How can a small helical protein cover a greasy patch while accommodating the acidic side chains and backbone groups around it? That is the problem at this site on RsmD, a bacterial 16S rRNA methyltransferase.

Target sequence: MRVLTGKLKGRPLKMSKPDLRPTQDKTRKAIFDILGEAVAGAQFLELFAGSGAVGIEALSCGAGMVWFVENDREAIAALRDNLSGLGISNYEVIPKDAFSVIEQMAGQKRKFDIIFLDPPYYQDLAKKSLLSLASCDILSPSGLVIIQHFKKDIIPDKTDSLELFKQKKYGDTLVSFYQMRPKLTER

Starting minibinder: SIREALKPMIRAQKEIVWGKEARLAKVERDDGGTADGKAEIKMLKNQLIDDHAILLALLVRSIQLAN

Folding the sequences together gives this model.
Amino acid sequence: MRVLTGKLKGRPLKMSKPDLRPTQDKTRKAIFDILGEAVAGAQFLELFAGSGAVGIEALSCGAGMVWFVENDREAIAALRDNLSGLGISNYEVIPKDAFSVIEQMAGQKRKFDIIFLDPPYYQDLAKKSLLSLASCDILSPSGLVIIQHFKKDIIPDKTDSLELFKQKKYGDTLVSFYQMRPKLTER
Amino acid sequence: SIREALKPMIRAQKEIVWGKEARLAKVERDDGGTADGKAEIKMLKNQLIDDHAILLALLVRSIQLAN
Repeated sequence: MRVLTGKLKGRPLKMSKPDLRPTQDKTRKAIFDILGEAVAGAQFLELFAGSGAVGIEALSCGAGMVWFVENDREAIAALRDNLSGLGISNYEVIPKDAFSVIEQMAGQKRKFDIIFLDPPYYQDLAKKSLLSLASCDILSPSGLVIIQHFKKDIIPDKTDSLELFKQKKYGDTLVSFYQMRPKLTER
Repeated sequence: SIREALKPMIRAQKEIVWGKEARLAKVERDDGGTADGKAEIKMLKNQLIDDHAILLALLVRSIQLAN
């Protein structure tokens, strides 16, 4: 696995065994082709980061800052090894549970432009993550939430604050793009 | 199309952002220790918050309209 585009193109990426579904090169490329220039300068949050392939791709594409959230010790070790070789410092590794981090960031009034997650396929984590993000105010008004999930996961198209506007299928995986809903109090 | 109309708006907004980022980098490098330099750095950073927000909104709109 390697960085596919940007200033870090070709850099090798180690994978960890706990990474049960590493983002395929084709899927990662397609996500960043869709995002295009929106990555440049972005405050980028990766939840369930694993070895960090997506967040490192964002760094390569010129993200302003990337936060990697992961709590598995082997995944964190691979992530830190991947980051240490890049010669860049505009990132933070947060070795905590994703839901705890979402609440912490909301309490700190942090805002992110792009939030990406590829949760494990158990315990309805894709749905739980969407609902947690929808109930917390950590997405910038023009920001995106991108969820990579199993095609049979049942996650809502709309919540009170987020709405699906684009979805792509790659084999058994869906990549779902959410944006902030317009305020309901507009006349 | 709306997508084609967005392209010149995005280009114009990128020029605004890039111009201020280049100015910010120059002031940080050349005058970052002076009172005038620090004041300009603060002003440029505040302006760039809004300019980046506009650029992001345009880029997301382009993503929304793409197939």

All structures and outcomes here are computed by comparing models, not measured. Each trial changes binder residues in the parent sequence, the best design so far.

## Trial 1

Is it neutral for binding to put phenylalanine in place of Ile63, glutamate in place of Ala66 and aspartate in place of Asn67?

Result: No, the predicted benefit is large, and this becomes the parent sequence. On the binder's second helix, Phe63 keeps isoleucine's contacts with target Ile34, Leu35 and Phe165 and adds Ala38, Leu144 and Phe177. The ring probably fills this hydrophobic patch better, outweighing repulsion between the tail's Glu66 and target Asp33. The binder also shifts, so the credit is uncertain.

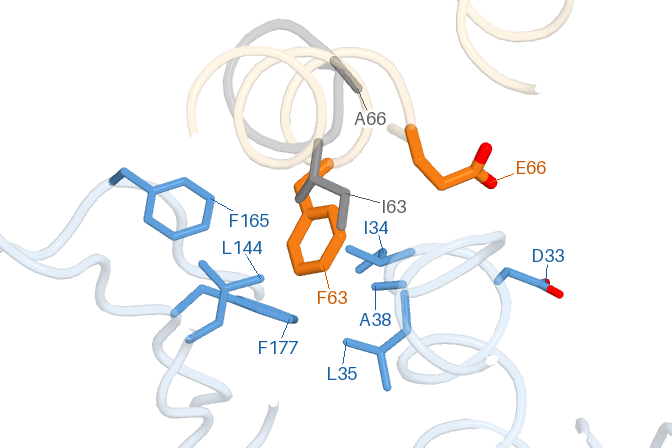
Phenylalanine and glutamate (orange) replace Ile63 and Ala66 (gray) beside target Asp33, Ile34 and Phe165 (blue). Each close-up shows one of several predicted models, with close polar atoms joined by dashes; the description keeps to bonds found in a majority of the models.

## Trial 2

Do lysine in place of Arg3, aspartate in place of Gln64 and glutamine in place of Glu66 strengthen, weaken or preserve binding?

Result: They roughly preserve predicted binding, and the parent sequence stays. Binder position 3 loses its hydrogen bonds to the backbone of target Asp33 and Ile34, and position 66 its backbone bond to target Lys166. Removing the repulsion near Asp33 may compensate.

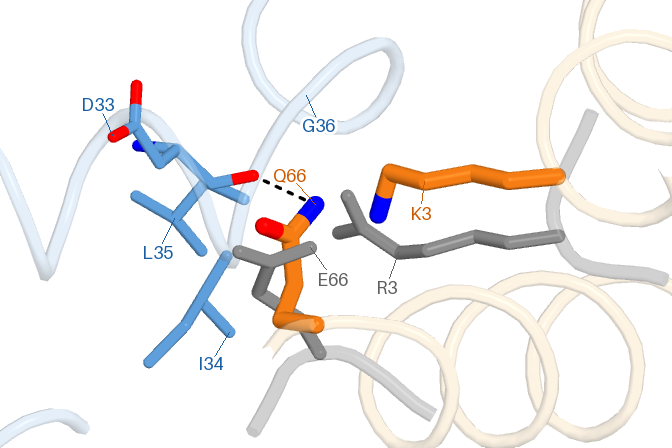
Glutamine and lysine replace Glu66 and Arg3 near target Asp33 and Ile34.

## Trial 3

With lysine in place of Arg3, arginine in place of Lys14 and serine in place of Phe63, would the binder lose grip?

Result: Yes, its modelled grip loosens greatly. Small, polar Ser63 makes no lasting contact, and the binder shifts. Vacating the hydrophobic patch probably costs more than Arg14's new salt bridge to target Asp113 repays.

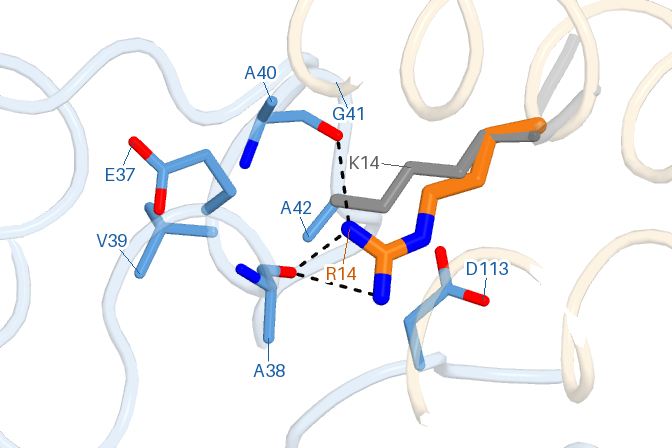
Arginine replaces Lys14 near target Ala42 and Asp113, with the old binder laid onto the new pose.

## Trial 4

Claim: glutamate in place of Leu56, arginine in place of Gln64 and tyrosine in place of Glu66 improve predicted binding. Agree or disagree?

Result: Disagree; predicted binding is worse. On the second helix, Glu56 still touches target Ser142 but loses Gln179, while binder Leu59 and Val60 also shed contacts. A charge may suit this packed stretch poorly.

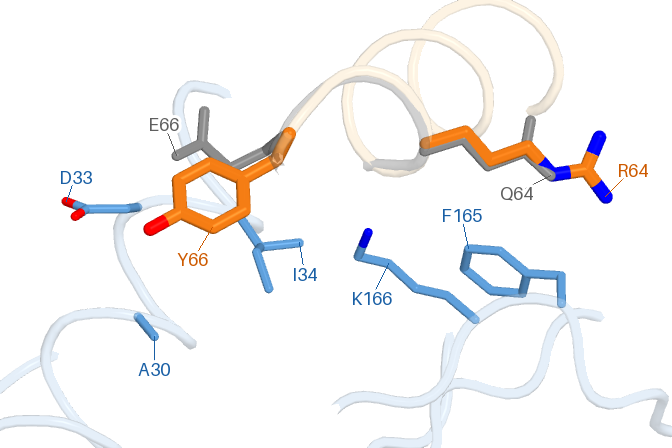
Tyrosine and arginine replace Glu66 and Gln64 near target Ile34 and Lys166.

## Trial 5

Are phenylalanine in place of Leu55, alanine in place of Glu66 and asparagine in place of Asp67 neutral together?

Result: No, they are predicted to help, and this becomes the parent sequence. Ala66 keeps the backbone bond to target Lys166 without putting a negative charge beside Asp33, a plausible gain. Phe55 rests on target Ser142 as leucine does, and neighboring binder Leu56 now reaches target Leu144. Binder Asn67 remains peripheral.

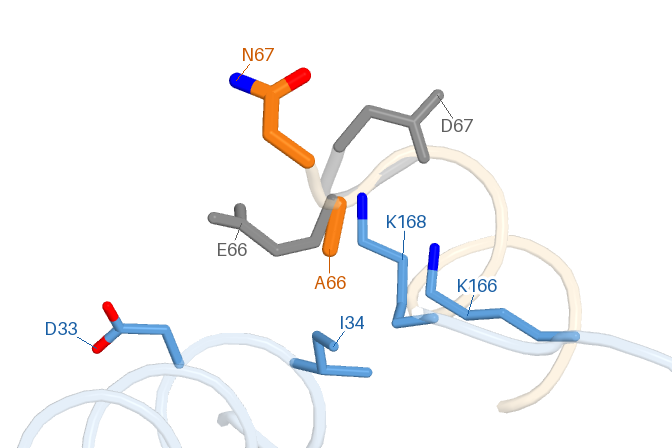
Alanine and asparagine replace Glu66 and Asp67 near target Asp33, Lys166 and Lys168.

## Trial 6

What is your best estimate for glutamate in place of Trp18, tyrosine in place of Phe55 and leucine in place of Phe63?

Result: Computed binding weakens sharply. The variant cannot be placed reliably, so its contacts are unknown. It gives up the ring in the hydrophobic patch and puts an acid where the first helix's Trp18 lies against target Asp113; either could hurt.

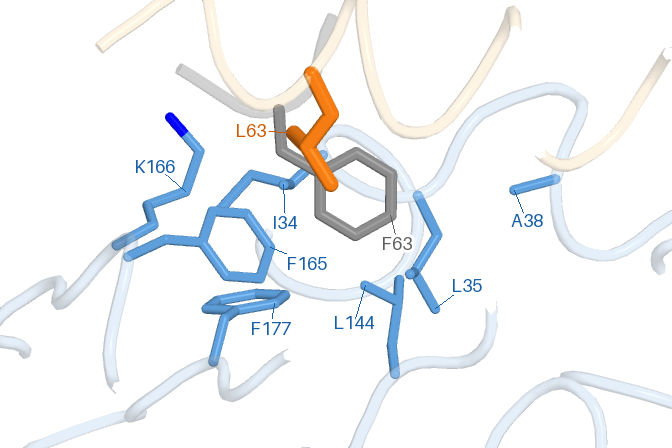
Leucine replaces Phe63, shown with target Ile34, Leu144 and Phe165.

## Trial 7

Would histidine in place of Arg3, glutamine in place of Leu56 and isoleucine in place of Val60 loosen the binder's grip?

Result: Yes, a looser grip is predicted. His3 loses arginine's hydrogen bonds to the target backbone. Gln56 gains one to the backbone of target Met180 but leaves Leu144 and Gln179, apparently a poor exchange.

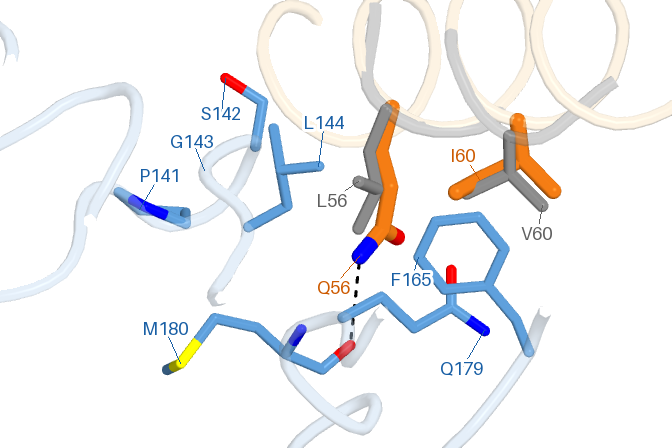
Glutamine and isoleucine replace Leu56 and Val60 near target Leu144, Gln179 and Met180.

## Trial 8

Claim: methionine in place of Leu59, lysine in place of Phe63 and aspartate in place of Asn67 improve modelled binding. Do you agree?

Result: Disagree; modelled binding is far worse, with no dependable arrangement. The likeliest cause is lysine's charge, costly to bury among the nonpolar target residues that surround binder Phe63.

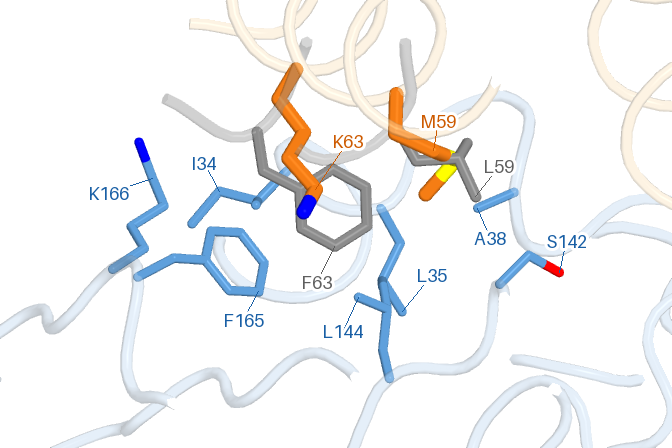
Lysine and methionine replace Phe63 and Leu59, shown with target Ala38, Leu144 and Phe165.

## Trial 9

Is it neutral to put arginine in place of Phe55, threonine in place of Val60 and serine in place of Ala66?

Result: No, it is predicted to be detrimental. Binder positions 55 and 66 keep their partners, but Thr60 trades packing against target Phe165 and Gln179 for a hydrogen bond to Gln179. Nonpolar contact may be worth more here.

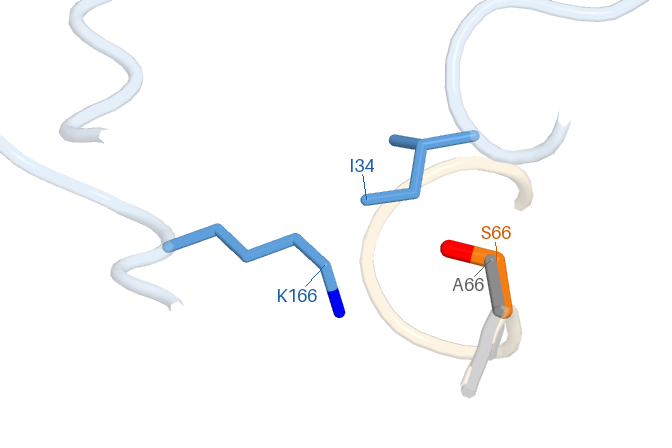
Serine replaces Ala66 beside target Ile34 and Lys166.

## Trial 10

Would you expect histidine in place of Arg11, serine in place of Trp18 and aspartate in place of Ala66 to strengthen, weaken or preserve binding?

Result: They greatly weaken predicted binding, leaving the binder's position unresolved. In the parent sequence, Arg11 forms a salt bridge with target Glu37, and Trp18 covers target Ala40, Gly41 and Ala42. Removing these side chains and returning an acid to position 66 could all contribute.

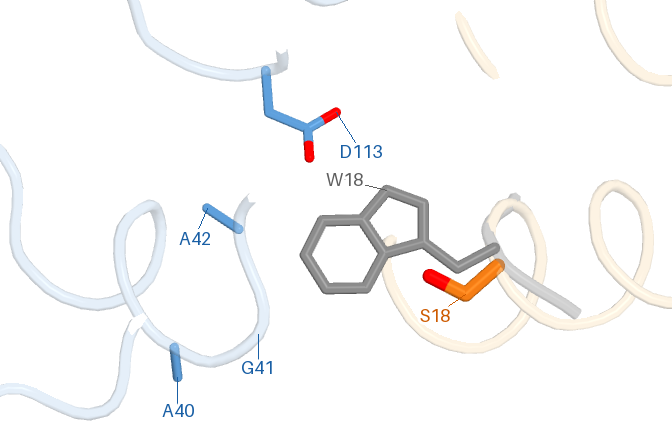
Serine replaces Trp18 near target Ala40 and Asp113, with the variant laid onto the earlier pose.

## Trial 11

With valine in place of Lys7, valine in place of Leu56 and tyrosine in place of Val60, would the binder lose grip?

Result: Yes, its computed grip loosens. Shorter Val56 no longer reaches target Leu144 or Gln179. Tyr60 adds a hydrogen bond to the backbone of target Gly143, seemingly too little compensation.

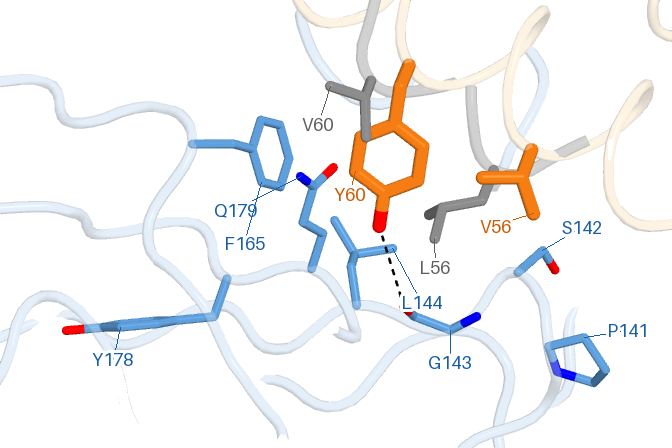
Valine and tyrosine replace Leu56 and Val60 near target Gly143, Leu144 and Gln179.

## Trial 12

Claim: arginine in place of Lys7, tyrosine in place of Phe63 and proline in place of Ala66 improve expected binding. Agree or disagree?

Result: Disagree; expected binding is far worse, despite Arg7's new salt bridge to target Glu37. Tyr63 loses target Phe177, perhaps because its hydroxyl suits the patch poorly. Pro66, which lacks an amide hydrogen, loses the backbone bond to target Lys166.

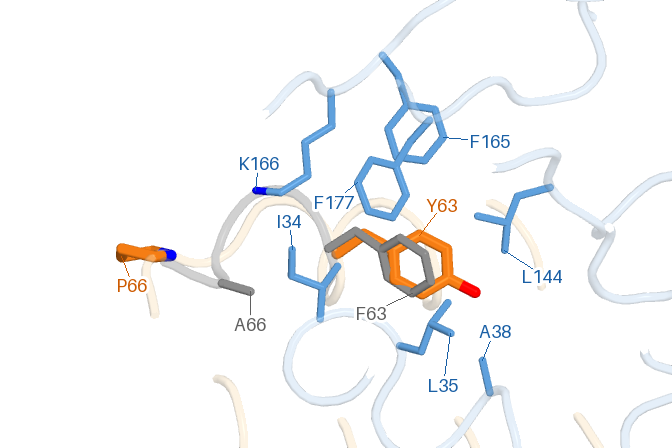
Tyrosine and proline replace Phe63 and Ala66 near target Lys166 and Phe177.

## Trial 13

Are tyrosine in place of Arg11, asparagine in place of Phe55 and alanine in place of Leu56 neutral for binding?

Result: No, the predicted harm is large. Tyr11 swaps the salt bridge with target Glu37 for a hydrogen bond, and Ala56 falls short of target Leu144 and Gln179. Asn55's new hydrogen bond to target Ser142 apparently cannot offset this.

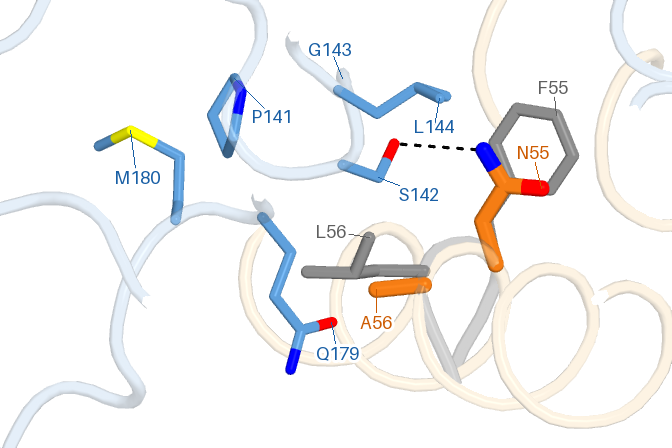
Alanine and asparagine replace Leu56 and Phe55 near target Ser142 and Leu144.

## Trial 14

What is your estimate for valine in place of Ile10, leucine in place of Phe55 and aspartate in place of Gln64?

Result: Modelled binding weakens. Val10 and Leu55 keep their target partners, Glu37 and Ser142, so direct contacts explain little. Binder Leu56 and Leu59 both lose target Leu144, suggesting an indirect effect.

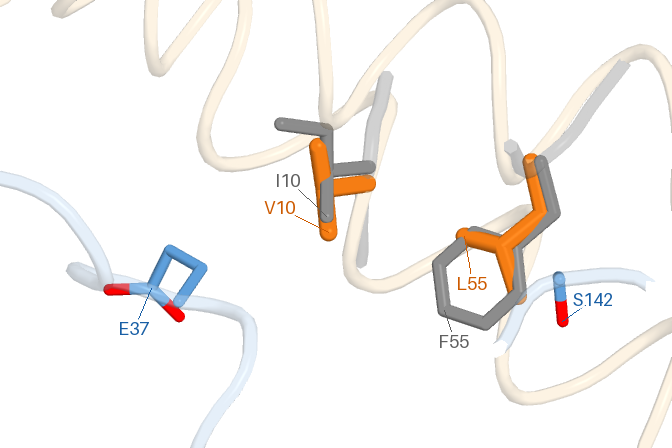
Valine and leucine replace Ile10 and Phe55 beside target Glu37 and Ser142.

## Trial 15

Would serine in place of Arg3, phenylalanine in place of Ile10 and leucine in place of Gln64 loosen the grip?

Result: Yes, the predicted grip is far looser, and no trustworthy complex emerges. Serine probably cannot match arginine's reach to the target backbone, and phenylalanine may crowd target Glu37.

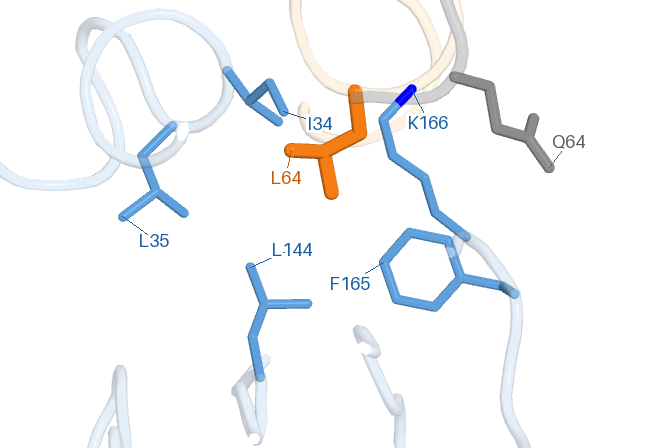
Leucine replaces Gln64, shown with target Phe165 and Lys166.

## Trial 16

Claim: lysine in place of Arg3, methionine in place of Lys14 and tryptophan in place of Gln64 improve computed binding. Do you agree?

Result: Disagree; computed binding is far worse, and the placement is uncertain. Methionine's side chain cannot donate lysine's hydrogen bonds to the backbone of target Glu37 and Ala40, though the other changes may share the blame.

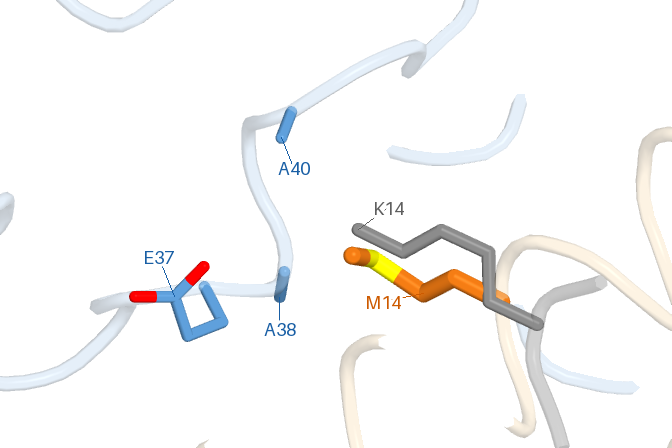
Methionine replaces Lys14, shown with target Glu37, Ala38 and Ala40.

## Trial 17

Is it neutral to put arginine in place of Glu15, leucine in place of Phe55 and glutamate in place of Gln64?

Result: No, predicted binding suffers. Binder positions 15 and 64 make little or no contact, yet Leu56 and Leu59 again leave target Leu144. The resemblance to trial 14 suggests that Phe55 supports its neighbors' packing, although both trials also make position 64 acidic.

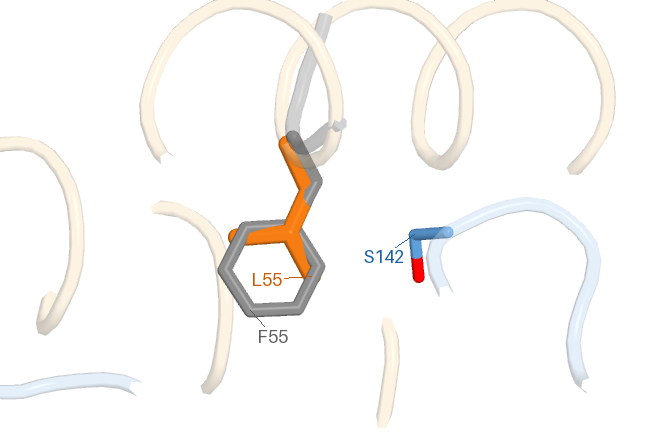
Leucine replaces Phe55 beside target Ser142.

## What does this target want?

The best design comes from trial 5 and is predicted to bind far better than the start. Its net changes are phenylalanine in place of both Leu55 and Ile63.

Final sequence: SIREALKPMIRAQKEIVWGKEARLAKVERDDGGTADGKAEIKMLKNQLIDDHAIFLALLVRSFQLAN

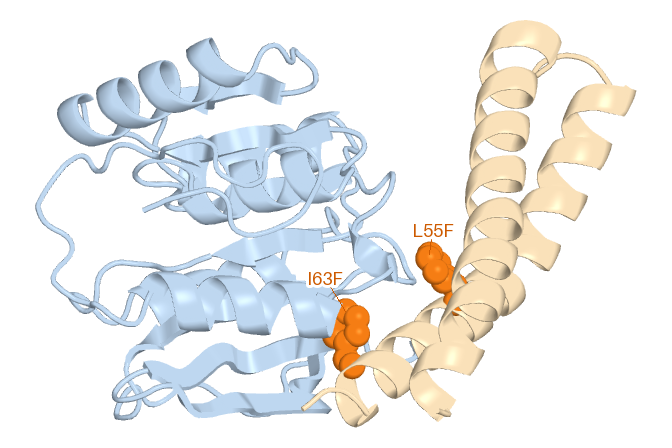
The final complex shows the target in pale blue and the binder in pale orange, with side chains that differ from the start as orange spheres.

Because changes come in groups, individual preferences are inferences. On the binder's second helix, the predictions favor Phe63 in the patch formed by target Ile34, Leu35, Ala38, Leu144, Phe165 and Phe177, supported by nonpolar binder Phe55, Leu56, Leu59 and Val60. On the first helix, they favor Arg3 and Lys14 donating hydrogen bonds to the target backbone, Arg11 pairing with target Glu37, and Trp18's broad ring covering the target loop around Gly41. In the tail, they favor a small, uncharged Ala66 that keeps its backbone bond to target Lys166.

They disfavor smaller or more polar residues at binder position 63, shorter or polar ones at 56, and acid or proline at 66. Variants that trade nonpolar packing for a new hydrogen bond are repeatedly predicted to bind less well.